Student: The target is flavodoxin from Vibrio, with this sequence: MSNQNEEHQALIERKNQWLYSQVDVKYPTKESLAGRKLYKHFQSNKTYSTVSVDDSFSSNVVDELFIVDFHRLTICFATLYSNHWDDKESQSLIIEFLTQIILEPDFPIIIGFKNGEPIGCALGTICDREILISDIYLLNDEKGSYLNFVQQIVNFTDNNFDVDKYIIEHHESHLITS

The starting minibinder is: SREEEFRQEMRLLLEYFAKLFDRNKDDPEKAEELMAKFLIEAEDIIEFFGMDLEYYLEEYYREMEEIVREILRQ

Co-folded model of the target and the binder:
Amino acid sequence: MSNQNEEHQALIERKNQWLYSQVDVKYPTKESLAGRKLYKHFQSNKTYSTVSVDDSFSSNVVDELFIVDFHRLTICFATLYSNHWDDKESQSLIIEFLTQIILEPDFPIIIGFKNGEPIGCALGTICDREILISDIYLLNDEKGSYLNFVQQIVNFTDNNFDVDKYIIEHHESHLITS
Amino acid sequence: SREEEFRQEMRLLLEYFAKLFDRNKDDPEKAEELMAKFLIEAEDIIEFFGMDLEYYLEEYYREMEEIVREILRQ
Repeated sequence: MSNQNEEHQALIERKNQWLYSQVDVKYPTKESLAGRKLYKHFQSNKTYSTVSVDDSFSSNVVDELFIVDFHRLTICFATLYSNHWDDKESQSLIIEFLTQIILEPDFPIIIGFKNGEPIGCALGTICDREILISDIYLLNDEKGSYLNFVQQIVNFTDNNFDVDKYIIEHHESHLITS
Repeated sequence: SREEEFRQEMRLLLEYFAKLFDRNKDDPEKAEELMAKFLIEAEDIIEFFGMDLEYYLEEYYREMEEIVREILRQ
């Protein structure tokens, strides 16, 4: 019987291998390669938990969650996620890296909208009947808002994908302050 | 500037579709589908920035065709 850490490791490796390969092209830009390096460093501060679907959940943070289906919304994802960095240079490098993503069904990008404005994002990685929900950012994320956003995403993915196990990748600071 | 933002978004779109064409270079039916999708997304960006639709759609269609031609030569 495999333990839970081995299952998390496989999904984590699947996501990272896929994402890092997006700049393995003939002529990558210097900025996209620098962005990948910066992203890899940021990944060292991640922690993981499991979350169950909550059918009684009613504390929605966003009005609508949307699975990205064209490139302009990939730019939206990259811009939102870049806000994890404080300086404009780092933000620009992360955007250059993340806009290299080619949309694939097993790696859905999810954007959350409130009042027609994108305020949150996540990336999914699907394997078998499991999903890793990662690369989460929420604008103005008070502690309760972040966890409610995560629950909203979990419930959304249950309704939109054939999965029954939900692993959440958190930035270390969110778990400490929750 | 607005024009710099427009050109950056168009550059990113061209790069995105160039990768899709390259990944699917052995599938000519997919190439027609990809060009149609490119033109739909290009039109959306051109209109969002208020640029001359007829002029820029023709210019970027020609640029994408050249990129595809280069991919197929390899």

Tutor: All the structures and binding effects here come from computation, and none from laboratory measurement.

Student: What does Leu12→Tyr + Leu20→Val + Phe48→Tyr do to the starting binder?

Tutor: Predicted binding is about the same, so the starting design remains our reference, the best design so far. In the binder's first helix, Tyr12 keeps leucine's contacts with target Ile75 and Thr99 and adds a hydrogen bond to target Glu96. The smaller Val20 still reaches target Ile102, and Tyr48, in the second helix, lies against target Arg72 as phenylalanine does. Binder Tyr16 also picks up target Ile101. The extra contacts bring no net benefit, though opposing effects could be cancelling.

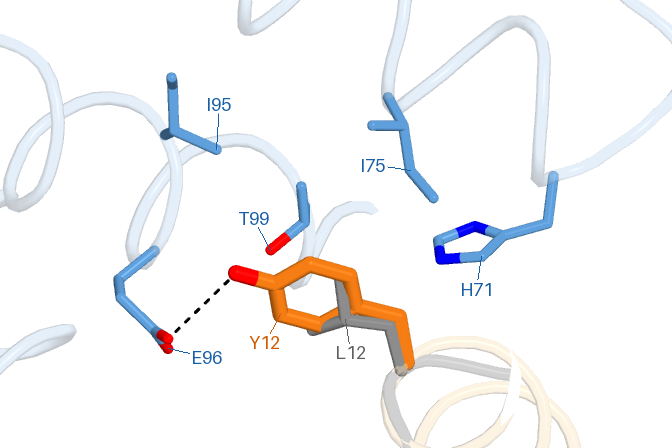
Leu12→Tyr beside target Ile75, Glu96 and Thr99, with the old side chain in gray, the new one in orange and target residues in blue. Only one of the repeated predictions is pictured each time, with dashes for its possible hydrogen bonds; the text follows the consensus of the predictions, so the two can differ.

Student: How about Leu20→Tyr + Phe49→Tyr + Gln74→Gly?

Tutor: That variant is a poorer predicted binder, and it cannot be placed reliably on the target. In the reference, binder Leu20 rests against target Ile102, while Phe49 in the second helix and Gln74 at the tail only graze target Arg72 and Lys26, respectively. A bulky tyrosine might fit badly beside Ile102, but no single substitution can be blamed.

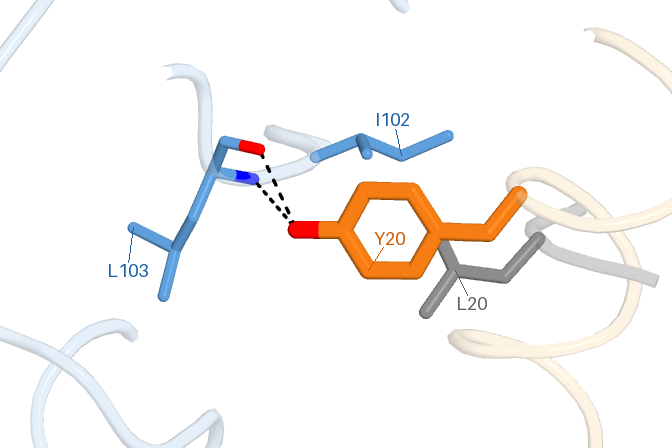
Leu20→Tyr near target Ile102 and Leu103.

Student: And Leu13→Val + Lys19→Arg + Ile45→Pro?

Tutor: This is also a poorer predicted binder than the reference, with an uncertain binding arrangement. Binder Leu13 normally touches target His71, and Lys19 lies along target Val25 and Ile102 while hydrogen-bonding to the backbone of target Gln100. Binder Ile45 only brushes target Arg72, but it sits within the second helix. Proline lacks the backbone NH that a helix relies on, so it is a plausible culprit, as is the shorter reach of valine.

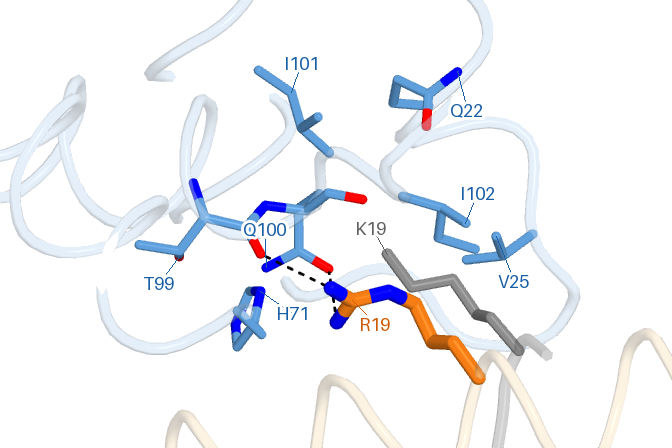
Lys19→Arg near target Val25, Gln100 and Ile102.

Student: What happens with Glu15→Arg alone?

Tutor: Predicted binding hardly moves, and the reference stays. Binder Glu15, in the first helix, sits close to target Glu96, pairing like charges. Arginine replaces that with a salt bridge, which sounds helpful. However, charged groups pay for giving up their surrounding water, and that may offset the attraction here.

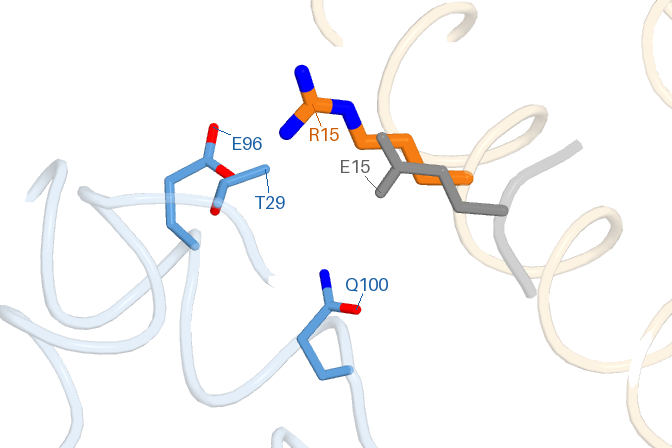
Glu15→Arg near target Glu96 and Gln100.

Student: What about Leu12→Phe + Glu15→Gln + Phe48→His?

Tutor: It is a better predicted binder and becomes the reference, with all three substitutions carried forward. Binder Phe12 retains target Ile75 and Thr99 and extends to Ile95 and Glu96, so the ring covers more of this helical surface than leucine does. Neutral Gln15 removes the like-charge pairing and hydrogen-bonds to target Gln100. Binder His48 has only a faint contact with target Arg72, whose salt bridge shifts from binder Glu9 to Asp44. Broader coverage at position 12 is an appealing explanation, but this variant does not separate the contributions.

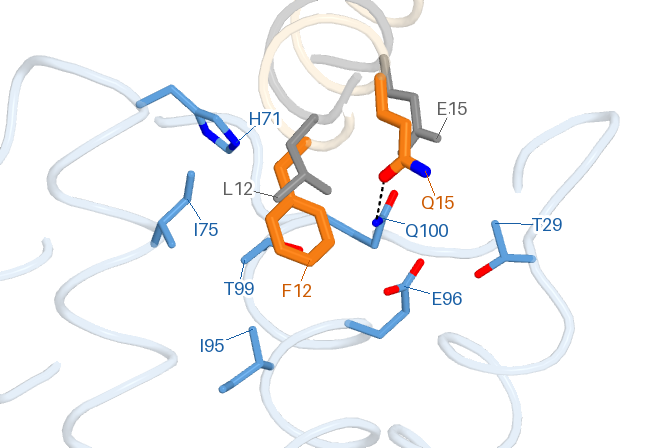
Leu12→Phe and Glu15→Gln near target Ile75, Ile95, Glu96, Thr99 and Gln100.

Student: Suppose we take that reference and make Tyr16→Phe.

Tutor: The result is a poorer predicted binder. Either ring at this first-helix position contacts target His71 and Ile102, and binder Glu41 even gains a contact with His71. The contacts therefore don't explain the loss. Since the side chains differ only by a hydroxyl, I infer that this group suits the site, and Tyr16 stays.

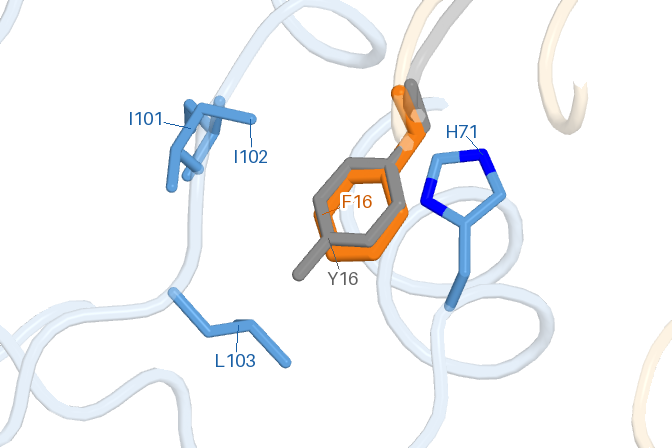
Tyr16→Phe near target His71, Ile102 and Leu103.

Student: What does Glu33→Lys do?

Tutor: It gives a far better predicted binder, which takes over as the reference. Yet neither glutamate nor lysine at this second-helix position keeps any steady contact with the target. The only gain at the interface is that binder Asp44 now nestles against target Arg72, which hardly accounts for so large an effect. Both proteins are rich in acidic residues, so reversing a negative charge might ease long-range repulsion, or it might steady the binder's own helices. Both ideas are conjecture.

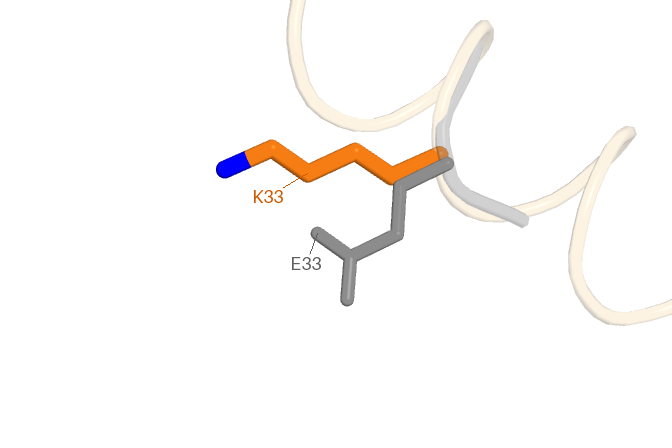
Glu33→Lys, with no target residue close enough to be drawn.

Student: With Lys33 in place, how does Phe12→Tyr fare?

Tutor: It makes a poorer predicted binder, so we keep Phe12. The tyrosine still touches target Ile75, Ile95 and Thr99, but it trades close packing against target Glu96 for a hydrogen bond to it. That bond may not repay the cost of bringing a hydroxyl into a largely nonpolar patch. This fits the earlier Tyr12 variant, which forms the same bond without a net gain.

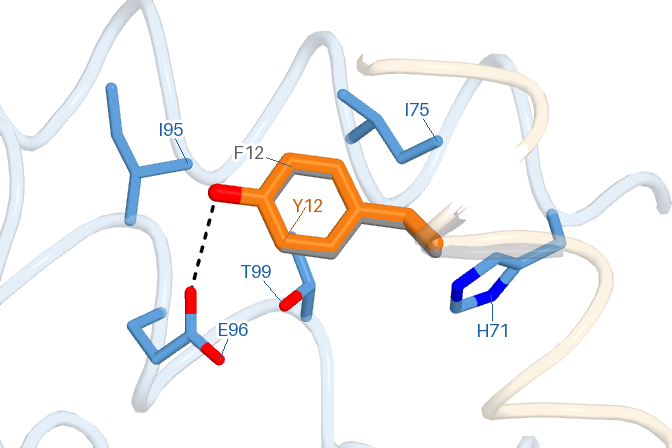
Phe12→Tyr among target Ile75, Ile95, Glu96 and Thr99.

Student: And Glu9→Ile?

Tutor: Predicted binding is essentially level with the reference, so it is not adopted. Binder position 9, early in the first helix, touches target Ile75 with either side chain, while binder Asp44 loses its close packing with target Arg72. Offering a hydrophobic partner to Ile75 is apparently not enough to help.

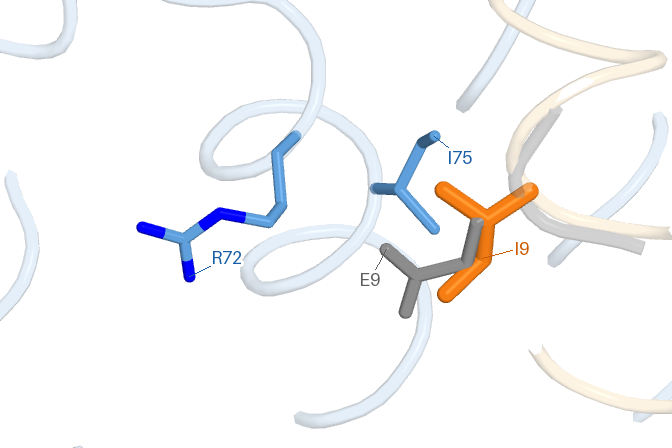
Glu9→Ile beside target Arg72 and Ile75.

Student: What about Glu9→Asn at the same position?

Tutor: This one is a better predicted binder, and Asn9 joins the reference. It keeps the contact with target Ile75, and binder His48 gains a hydrogen bond to target Arg72. Isoleucine also removes the negative charge, so charge removal alone seems insufficient. Perhaps a short, neutral, polar side chain lets Arg72 settle more favorably against the binder's second helix.

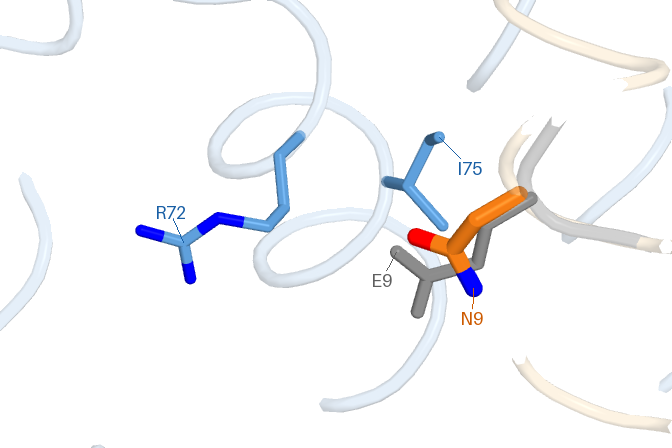
Glu9→Asn beside target Arg72 and Ile75.

Student: How does Leu13→Ile + Tyr16→Phe + Gln74→Asn compare?

Tutor: It is a far poorer predicted binder, with no dependable position on the target. The substitutions affect binder Leu13 and Tyr16, which both meet target His71, and the tail's slight contact with target Lys26. Phe16 is already unfavorable alone. Isoleucine branches closer to the backbone than leucine and may further disturb the fit around His71, although its share is unknown.

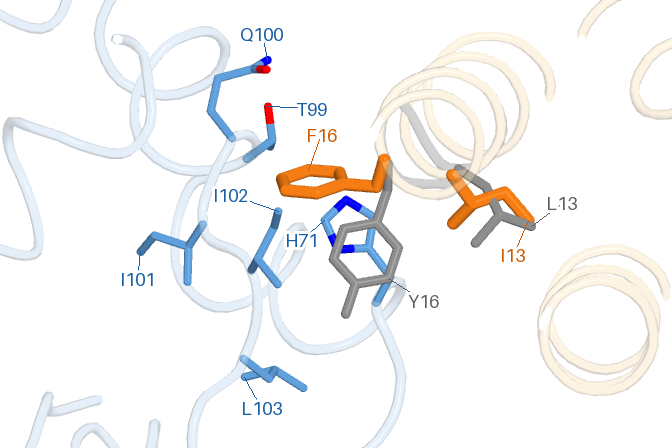
Tyr16→Phe and Leu13→Ile near target His71 and Ile102, with the variant laid onto the reference's pose.

Student: What does Glu41→Gln change?

Tutor: There is no appreciable change in predicted binding, and the reference keeps Glu41. From the binder's second helix, both side chains lie against target Phe70 and hydrogen-bond to the backbone of target His71. They have similar length and both can accept a hydrogen bond, suggesting that those features matter more here than the negative charge.

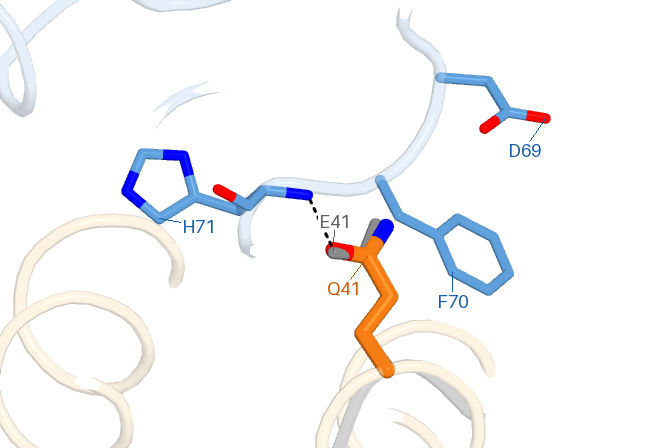
Glu41→Gln beside target Phe70 and His71.

Student: And Leu13→Val + Leu20→Arg + Glu41→Arg?

Tutor: Together they make a far poorer predicted binder, whose placement is too uncertain to read new contacts from. Each alters an existing contact. Valine shortens the binder side chain that meets target His71, and Arg20 puts a charge where leucine meets the hydrophobic target Ile102. Arg41 cannot accept a hydrogen bond as glutamate and glutamine can. Any of these could contribute.

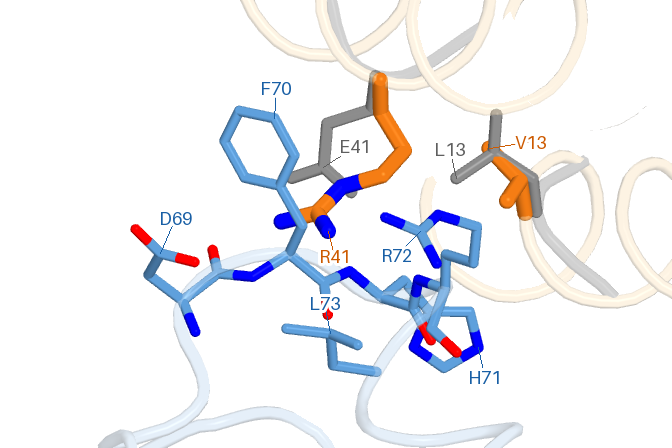
Glu41→Arg and Leu13→Val near target Phe70, His71 and Arg72, with the variant laid onto the reference's pose.

Student: What about Asn9→Phe + Leu13→Ser + Ile40→Leu?

Tutor: Against the reference, this is a far poorer predicted binder. Binder Phe9 touches target Arg72 as well as Ile75, and binder Glu41 gains a hydrogen bond to target His71. But the small Ser13 loses leucine's contact with His71 and finds no lasting replacement. In the second helix, Leu40 only skims target Phe70, where isoleucine sits snugly. The lost nonpolar packing may outweigh the additions, or the ring at position 9 may itself be unwelcome.

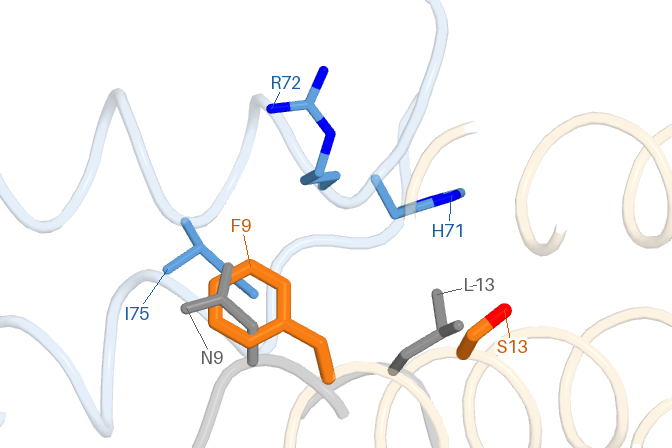
Asn9→Phe and Leu13→Ser near target His71, Arg72 and Ile75.

Student: How does Tyr16→Ile + Lys37→Leu + His48→Phe do?

Tutor: It comes out as a far poorer predicted binder, with no trustworthy arrangement of the complex. Ile16 removes the binder's ring contacting target His71 and Ile102, and Phe48 cannot make histidine's hydrogen bond to target Arg72. Binder Lys37, in the second helix, is only in glancing contact with target Asp69 and Phe70, but replacing it also removes a positive charge. These losses are plausible causes that cannot be told apart here.

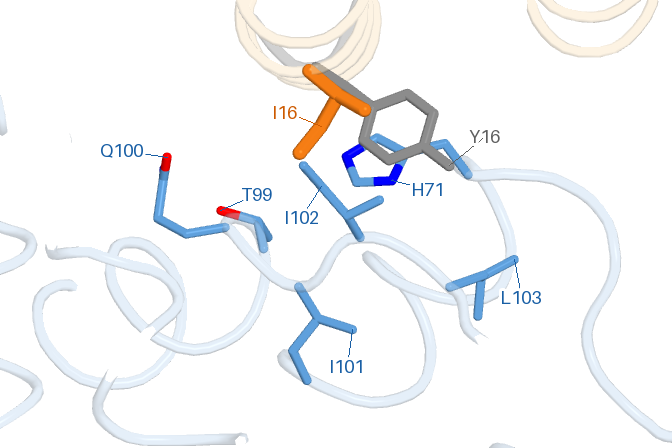
Tyr16→Ile near target His71 and Ile102, with the variant laid onto the reference's pose.

Student: Which design is best overall, then?

Tutor: The one carrying Glu9→Asn + Leu12→Phe + Glu15→Gln + Glu33→Lys + Phe48→His. It is a far better predicted binder than the starting design, and its interface is modelled with confidence.

Its sequence is: SREEEFRQNMRFLLQYFAKLFDRNKDDPEKAEKLMAKFLIEAEDIIEHFGMDLEYYLEEYYREMEEIVREILRQ

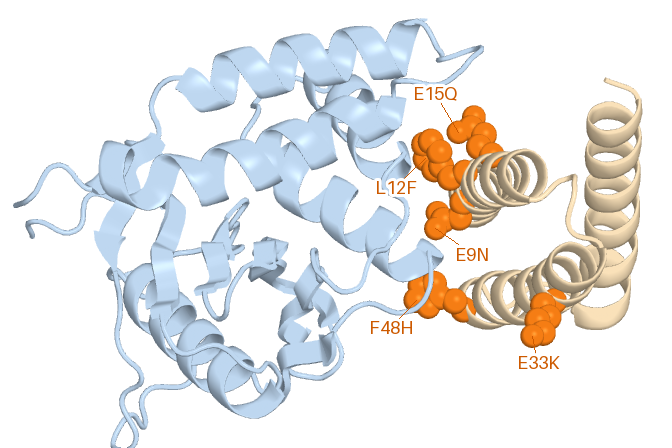
The whole final complex, with the target in pale blue, the binder in pale orange and the side chains that differ from the start as orange spheres.

Student: What does this target want from a binder?

Tutor: The predictions favor a first helix with a largely nonpolar face. Binder Phe12 covers target Ile75, Ile95, Glu96 and Thr99, Leu13 meets target His71, Tyr16 spans His71 and Ile102, and Leu20 also rests on Ile102. Position 12 prefers phenylalanine to tyrosine, while position 16 prefers the reverse. Alongside them, binder Arg11 forms a salt bridge with target Glu96, and Lys19 hydrogen-bonds to target Gln100.

On the second helix, the predictions favor Ile40 against target Phe70, glutamate or glutamine at 41 for the backbone of target His71, and Asp44, Ile45 and His48 around target Arg72. They also favor a small polar asparagine at binder position 9 and lysine at 33, even without a direct contact.

They argue for caution about replacing Leu13, putting a bulky or charged residue at 20, or placing proline in the second helix, although that evidence comes from combined substitutions. And an added salt bridge or hydrogen bond does not by itself promise stronger predicted binding.